The binder covers a largely helical surface of the bacterial nucleoid-associated protein J5681_02690, where acidic side chains lie among hydrophobic ones, next to a small glycine-rich loop.

Target: MNIQGLMQQAQKMQKRMAALEAEFKNETFNTEAGGGAVKVTMTGDMKITNIEFSKDLLSDDPEMLTDLFIAAVNQSIETVRKEKENRLSKLVGNKINGFPGLF

Starting nanobody: EVQLVESGGGLVQPGGSLRLSCAASGYDFSDYSMGWYRQAPGKGREFVAAISRRGSTVYADSVKGRFTISRDNSKNTVYLQMNSLRAEDTAVYYCAALDRTYGGKEYWGQGTQVTVSS

Computed backbone of the complex, before any changes:
Amino acid sequence: MNIQGLMQQAQKMQKRMAALEAEFKNETFNTEAGGGAVKVTMTGDMKITNIEFSKDLLSDDPEMLTDLFIAAVNQSIETVRKEKENRLSKLVGNKINGFPGLF
Amino acid sequence: EVQLVESGGGLVQPGGSLRLSCAASGYDFSDYSMGWYRQAPGKGREFVAAISRRGSTVYADSVKGRFTISRDNSKNTVYLQMNSLRAEDTAVYYCAALDRTYGGKEYWGQGTQVTVSS
Repeated sequence: MNIQGLMQQAQKMQKRMAALEAEFKNETFNTEAGGGAVKVTMTGDMKITNIEFSKDLLSDDPEMLTDLFIAAVNQSIETVRKEKENRLSKLVGNKINGFPGLF
Repeated sequence: EVQLVESGGGLVQPGGSLRLSCAASGYDFSDYSMGWYRQAPGKGREFVAAISRRGSTVYADSVKGRFTISRDNSKNTVYLQMNSLRAEDTAVYYCAALDRTYGGKEYWGQGTQVTVSS
């Protein structure tokens, strides 16, 4: 394989990765914490678009509500991050033969 | 690794009582909020009760006044006292721990069956 062929394969992979990231940015992900007591909707670029929670969590002391919100938001971030990594890993794994060891 | 083991489930008549226990290992119990959840056959998991790290409690409306959650940090154990049990309380009851220090990771036990029947 010559250098021009390697450059062309690298450019093709870069274009595919950019397309994946552009599509992923606009996807929505629904996650839950506390057995569904808190539900978060997040986009692929990690913007929260909705939070729903059970009114049963309302009390005079907000600690439990706050703890579950923190858990739900952070679990949402982790879910989106892992899914992006998973899709990138599958893309690289499916297309790696011409460009080994770079990623 | 965090491990949660529920116990105390069983068969009980309507109006009876059960006390569930959840023993935790593999972590400092004082750093975790704890909760009880249940799942009836063919239904989704629903919130029952939770207790914060500092001991504040919240309850689902369906169990308020009948169920009491408590914790004993010296024994790494959370309890659910269930009184005045009804047929609709029949479910698998799950204990869960919420680890705020690792970004809110939830750990779940394998559940204990509670059956309320005549």

Every structure here is modeled, and every verdict on binding is a prediction drawn from those models, not a measurement. Numbering is sequential along each chain, with no antibody scheme. All mutations are in the binder, whose binding loops are CDR1, CDR2 and CDR3.

## Variant 1: CDR3

What happens to binding when leucine 98 changes to isoleucine and tyrosine 102 to arginine? It likely goes up, and both mutations are carried forward. Isoleucine, branched nearer the backbone, still rests against target Asp67 and Leu68 but leaves Ala71. Position 102 has no lasting contact either way, so the contacts offer no clear explanation.

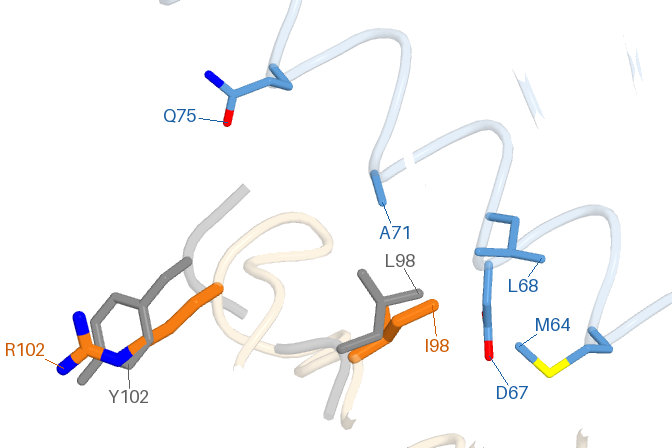
Leucine 98 to isoleucine and tyrosine 102 to arginine, old side chains gray and new orange, with target Asp67, Leu68 and Ala71 in blue. In every panel, a dashed line is a polar contact in that particular model; the text counts only contacts that most of the models share.

## Variant 2: CDR2 and CDR3

Do serine 56 to lysine and glycine 103 to aspartate make a weaker or stronger partner? Much weaker, the prediction suggests, with no reliable bound structure. Ser56 had hydrogen bonded to target Asp61, and Gly103 had a backbone hydrogen bond with target Asn74. Lysine may be too long, or aspartate unwelcome near an acidic surface.

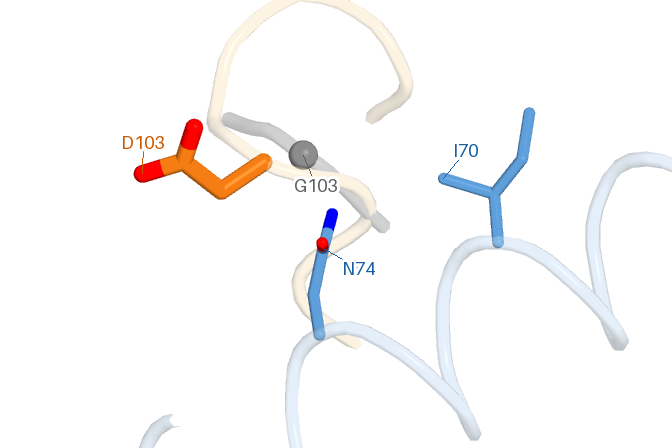
Glycine 103 to aspartate, with target Ile70 and Asn74.

## Variant 3: CDR1 and CDR2

How does predicted affinity respond to aspartate 31 to serine, isoleucine 51 to lysine and tyrosine 59 to phenylalanine? It rises, and all three join the best design so far. None does more than graze the target, but binder Val58 and Ala60 now meet target Ser59 and Asp56, respectively. A more positive overall charge may also suit this acidic site.

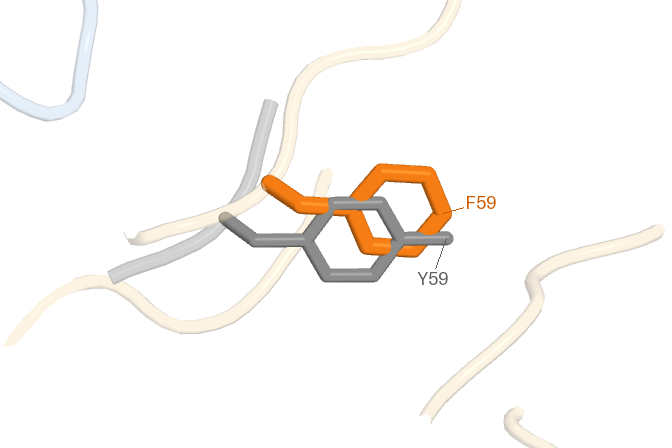
Tyrosine 59 to phenylalanine, with no target residue near enough to draw.

## Variant 4: CDR2 and CDR3

Where does binding go with alanine 50 to valine, arginine 53 to glycine and glycine 104 to histidine? It is predicted to drop sharply. Val50 still touches target Met64, and His104 adds a hydrogen bond to target Asp67. But Arg53's salt bridges to target Glu63 and Asp67 vanish, as does binder Arg54's to Glu63, probably outweighing that gain.

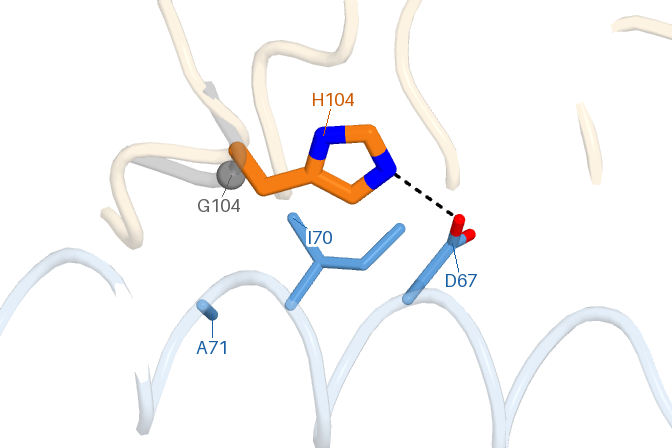
Glycine 104 to histidine, with target Asp67, Ile70 and Ala71.

## Variant 5: CDR1 and CDR3

Is the binder weaker or stronger with serine 33 to phenylalanine, arginine 100 to phenylalanine and glutamate 106 to tyrosine? Far weaker in prediction, with no dependable placement. Bulky rings replace two polar partners of target Asp67 and a hydrogen bond partner of target Gly34's backbone, and may simply not fit.

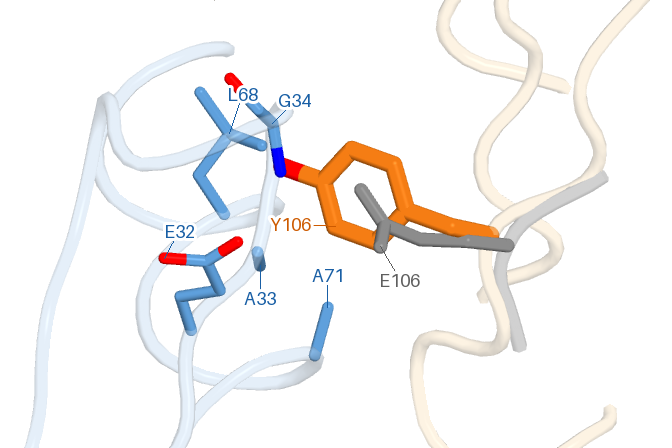
Glutamate 106 to tyrosine, overlaid on the earlier design's pose, with target Glu32, Ala33 and Gly34.

## Variant 6: CDR2 and CDR3

What change follows arginine 53 to lysine, phenylalanine 59 to tyrosine and isoleucine 98 to leucine? Predicted affinity falls. Leu98 regains target Ala71 and position 59 stays peripheral, but Lys53 only brushes target Glu63. Despite its matching charge, lysine seems unable to span two acids as arginine's broad tip does.

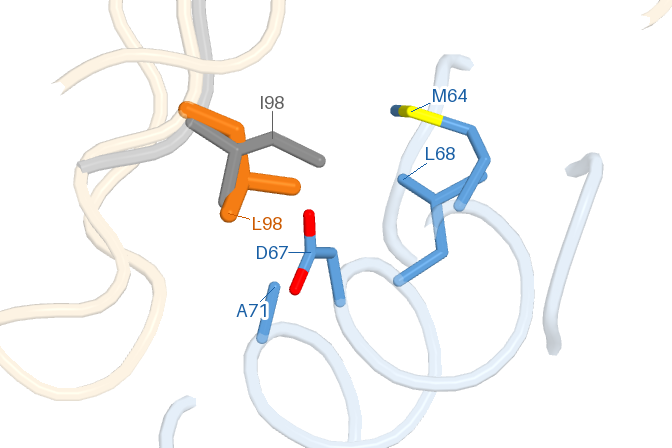
Isoleucine 98 to leucine, with target Asp67, Leu68 and Ala71.

## Variant 7: CDR2 and CDR3

What do serine 52 to histidine and glutamate 106 to phenylalanine do to binding? It likely plunges, and no convincing complex emerges. Ser52 had hydrogen bonded to target Glu63, and Glu106 to target Gly34. Histidine may crowd the first site, while phenylalanine's side chain cannot hydrogen bond at the second.

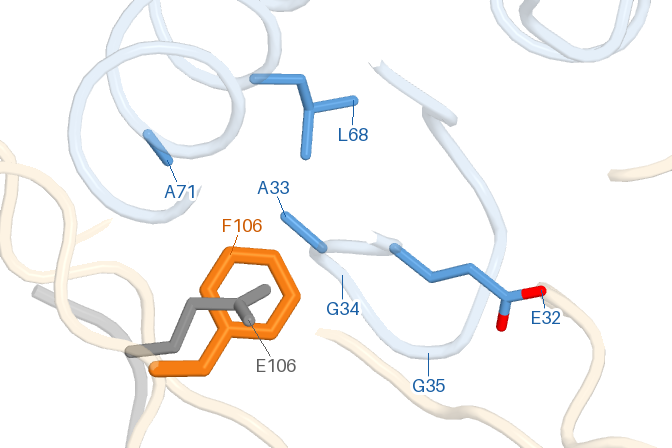
Glutamate 106 to phenylalanine, with target Ala33, Gly34 and Gly35.

## Variant 8: CDR2 and CDR3

Do valine 58 to methionine and isoleucine 98 to leucine weaken or strengthen the pairing? They are predicted to weaken it greatly. Met58 keeps target Leu57 and Met64 but loses Ser59, and binder Ala60 leaves target Asp56, although Leu98 adds target Met64. Compact valine may fit this spot better than flexible methionine.

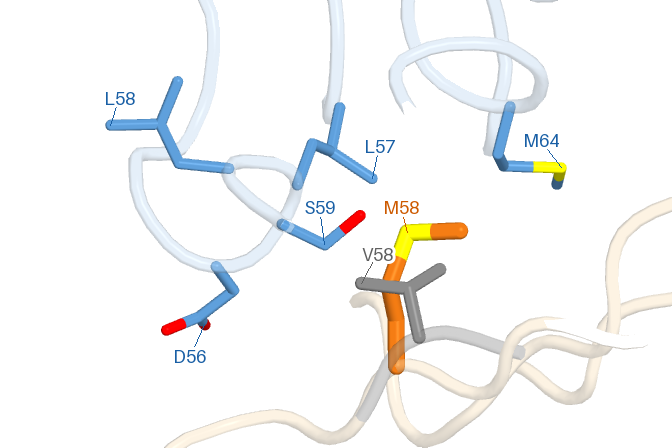
Valine 58 to methionine, with target Leu57, Ser59 and Met64.

## Variant 9: CDR2 and CDR3

How does predicted affinity move with arginine 54 to tyrosine, isoleucine 98 to leucine and glycine 104 to serine? It falls steeply. Leu98 keeps the same partners, and Ser104 settles against target Ile70 and Ala71. Tyr54 still touches target Glu63 but, being neutral, forms no salt bridge, plausibly the main cost.

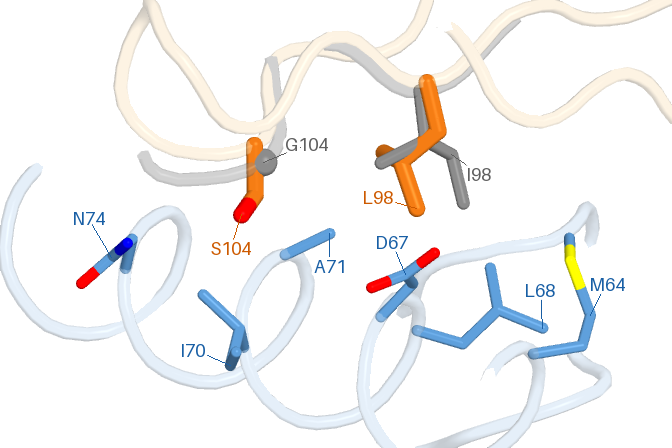
Isoleucine 98 to leucine and glycine 104 to serine, with target Asp67, Leu68, Ile70 and Ala71.

## Variant 10: CDR2 and CDR3

What becomes of binding with alanine 50 to leucine, arginine 53 to lysine and isoleucine 98 to glutamate? It is expected to fall a long way, and the binder's placement is uncertain. Leucine may crowd target Met64, lysine may miss arginine's salt bridges, and glutamate would bring negative charge beside target Asp67 and hydrophobic Leu68.

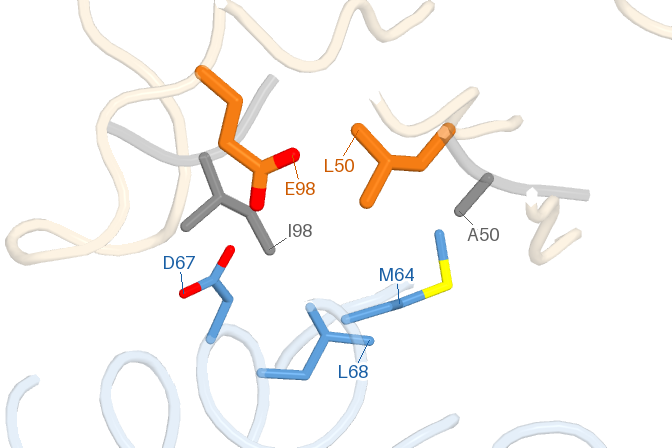
Isoleucine 98 to glutamate and alanine 50 to leucine, with target Met64, Asp67 and Leu68.

## Variant 11: CDR3

Is a variant with isoleucine 98 to valine, glycine 103 to proline and glutamate 106 to phenylalanine weaker or stronger? Much weaker as modeled, without a trustworthy bound arrangement. Valine offers target Leu68 less surface, rigid proline may disturb the backbone bond with target Asn74, and phenylalanine cannot replace the bond to target Gly34.

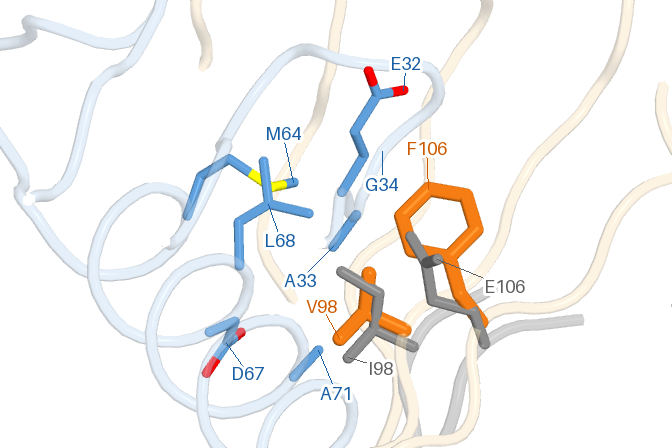
Glutamate 106 to phenylalanine and isoleucine 98 to valine, with target Ala33, Gly34, Asp67 and Leu68.

## Variant 12: CDR1 and CDR2

What change comes from serine 33 to leucine, serine 52 to lysine and serine 56 to methionine? Predicted affinity drops heavily. Leu33 loses the hydrogen bond to target Asp67, while Met56 stays against target Asp61. Lys52 bridges target Glu63 and Asp67, but binder Arg53 loses both, suggesting that the new charge merely displaces an existing one.

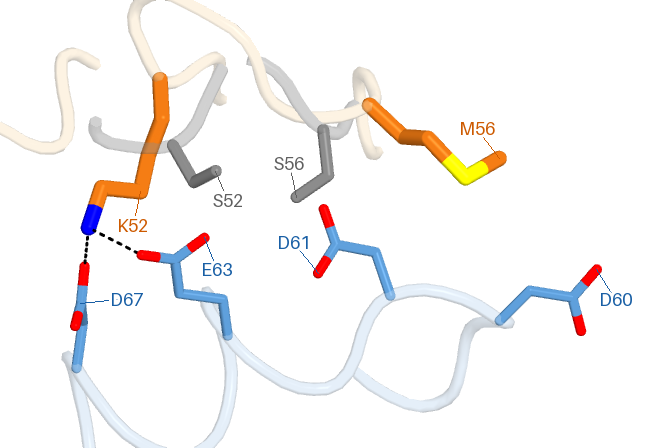
Serine 52 to lysine and serine 56 to methionine, with target Asp61, Glu63 and Asp67.

## Variant 13: CDR2 and CDR3

What happens to binding with phenylalanine 59 to tyrosine, aspartate 99 to histidine and threonine 101 to serine? It likely goes down. Position 59 only skims target Asp56, and the others make no lasting contact before or after. The effect may be indirect, since binder Val58 loses target Ser59 and Met64.

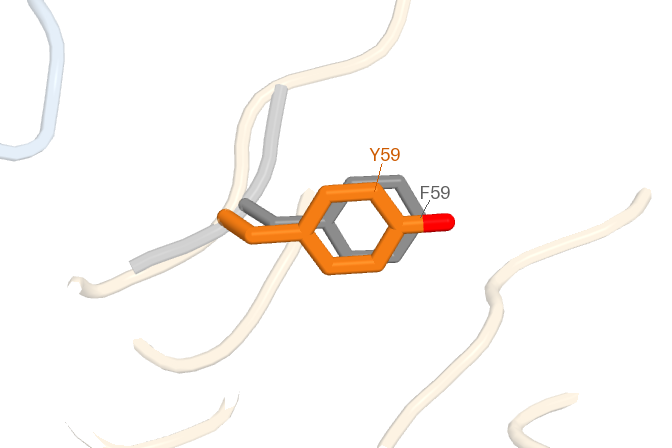
Phenylalanine 59 to tyrosine, with no target residue close enough to show.

## Variant 14: CDR2 and CDR3

Do phenylalanine 59 to tyrosine, isoleucine 98 to leucine and lysine 105 to glutamate give a weaker or stronger partner? Weaker, by prediction. Leu98 reaches target Ala71, but binder Val58 loses target Met64. Neither residue at 105 holds the target, though reversing its charge could add repulsion at a distance.

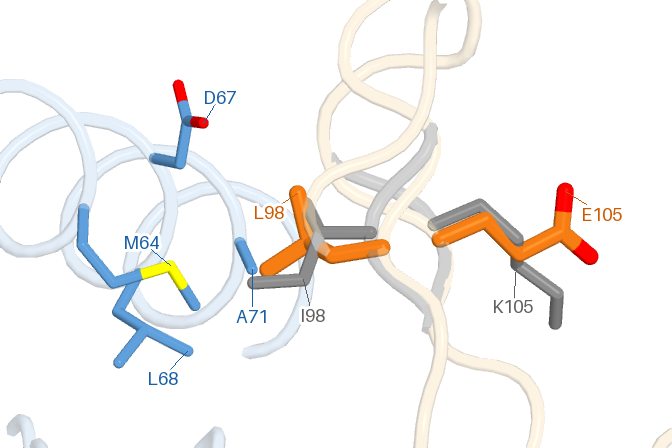
Isoleucine 98 to leucine and lysine 105 to glutamate, with target Asp67, Leu68 and Ala71.

## Variant 15: CDR2 and CDR3

How do valine 58 to isoleucine and glycine 104 to glutamine alter predicted affinity? It falls. Ile58 loses target Leu57. Gln104 hydrogen bonds to target Asp67, while binder Arg53 loses its salt bridge there, so the two may compete for one acid.

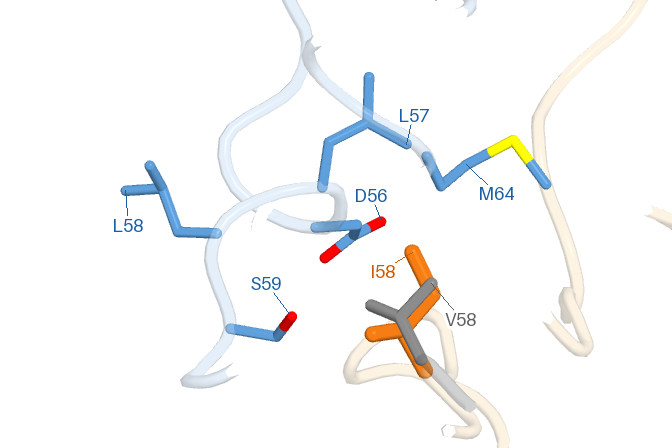
Valine 58 to isoleucine, with target Leu57, Ser59 and Met64.

## Variant 16: CDR2 and CDR3

Where does binding go on returning lysine 51 to isoleucine, phenylalanine 59 to tyrosine and isoleucine 98 to leucine? It is expected to go down. Their own contacts hardly change, but binder Val58 and Ala60 let go of target Ser59 and Asp56, again suggesting an indirect effect on how the binder sits.

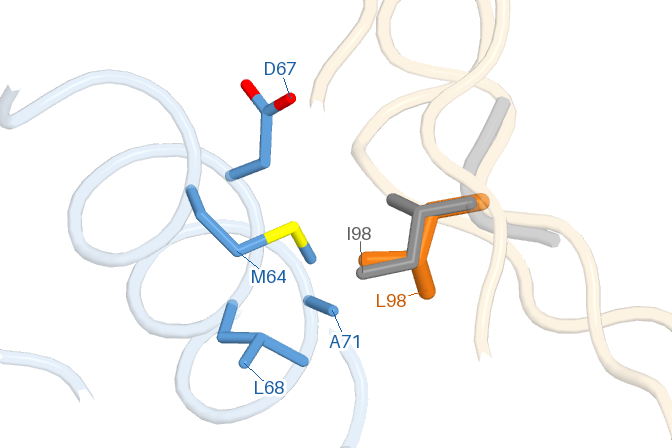
Isoleucine 98 to leucine, with target Met64, Asp67 and Leu68.

## Variant 17: CDR2

Is binding weaker or stronger with serine 52 to lysine and arginine 54 to histidine? Far weaker, the model suggests. Lys52 pairs with target Glu63, but His54 has no steady partner and binder Arg53 loses both salt bridges. Both variants with Lys52 lose those bridges, which argues for keeping position 52 small.

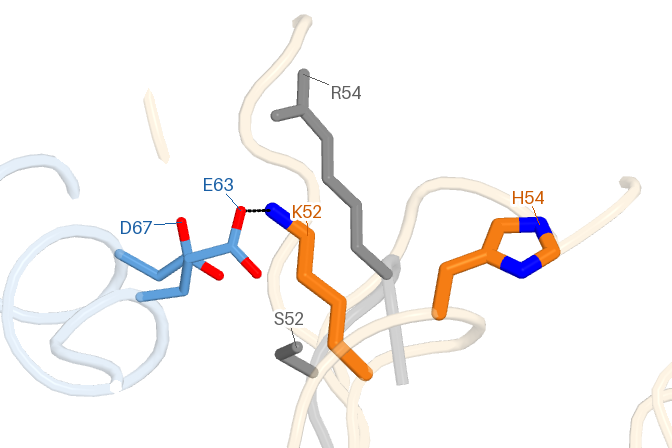
Serine 52 to lysine and arginine 54 to histidine, with target Glu63 and Asp67.

## Variant 18: CDR3

What change results from arginine 100 to methionine, threonine 101 to serine and glycine 103 to lysine? Predicted affinity rises, and all three are kept. Met100 gives up a salt bridge but lies against target Asp67 and Ile70, while binder Ile98 trades target Asp67 for Ala71. Lys103 retains the backbone bond with target Asn74, and Ser101 has no lasting contact. Better packing may explain the gain, though no mutation is tested alone.

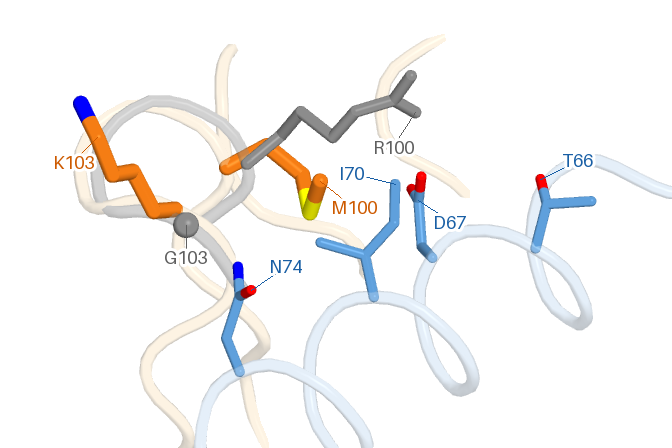
Arginine 100 to methionine and glycine 103 to lysine, with target Asp67, Ile70 and Asn74.

## Variant 19: CDR1 and CDR3

What happens to binding with serine 33 to methionine, methionine 34 to leucine and lysine 103 to leucine? It is predicted to fall far below the best design so far. Leu34 sits clear of the target and Leu103 still holds target Asn74. Met33 gains target Leu68 but loses the hydrogen bond to Asp67. That loss, added bulk or the missing positive charge could be responsible.

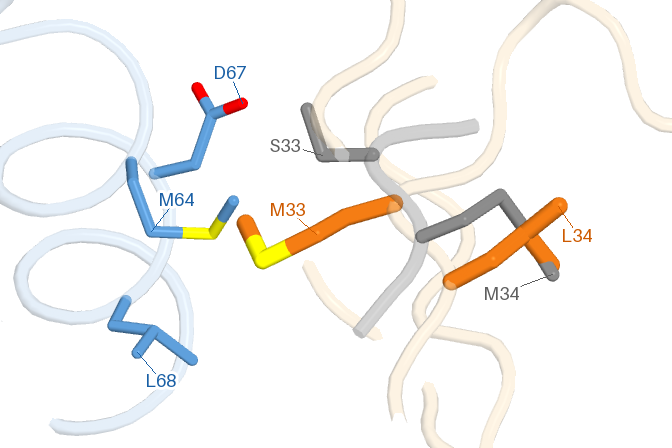
Serine 33 to methionine and methionine 34 to leucine, with target Met64, Asp67 and Leu68.

## What does this target want?

The best design overall is variant 18, which includes the mutations of variants 1 and 3 and is predicted to bind far better than the start.

Final design: EVQLVESGGGLVQPGGSLRLSCAASGYDFSSYSMGWYRQAPGKGREFVAAKSRRGSTVFADSVKGRFTISRDNSKNTVYLQMNSLRAEDTAVYYCAAIDMSRKGKEYWGQGTQVTVSS

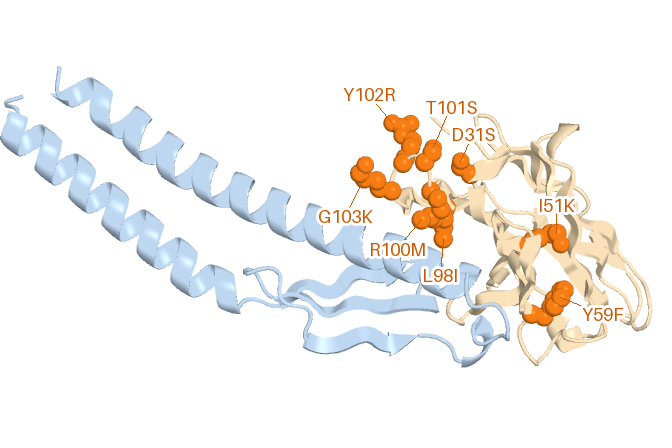
The final complex, target pale blue and binder pale orange, with side chains that differ from the start as orange spheres.

The predictions favor arginines at binder positions 53 and 54, facing the acidic patch of target Glu63 and Asp67, with small serines at 33 and 52 hydrogen bonding to the same acids. Around them, they favor hydrophobic side chains of fitting shape: Ala50 on target Met64, Val58 on target Leu57 and Met64, Ile98 on target Leu68 and Ala71, and Met100 on target Ile70. At the edges, they favor keeping Glu106's hydrogen bond to target Gly34 and position 103's backbone bond with target Asn74. The binder's framework aromatics Tyr37, Phe47 and Trp108 add packing, though no variant tests them.

The predictions discourage enlarging the small interface residues, adding negative charge and gaining contacts at Arg53's expense. Because every variant combines mutations, each of these preferences remains an inference.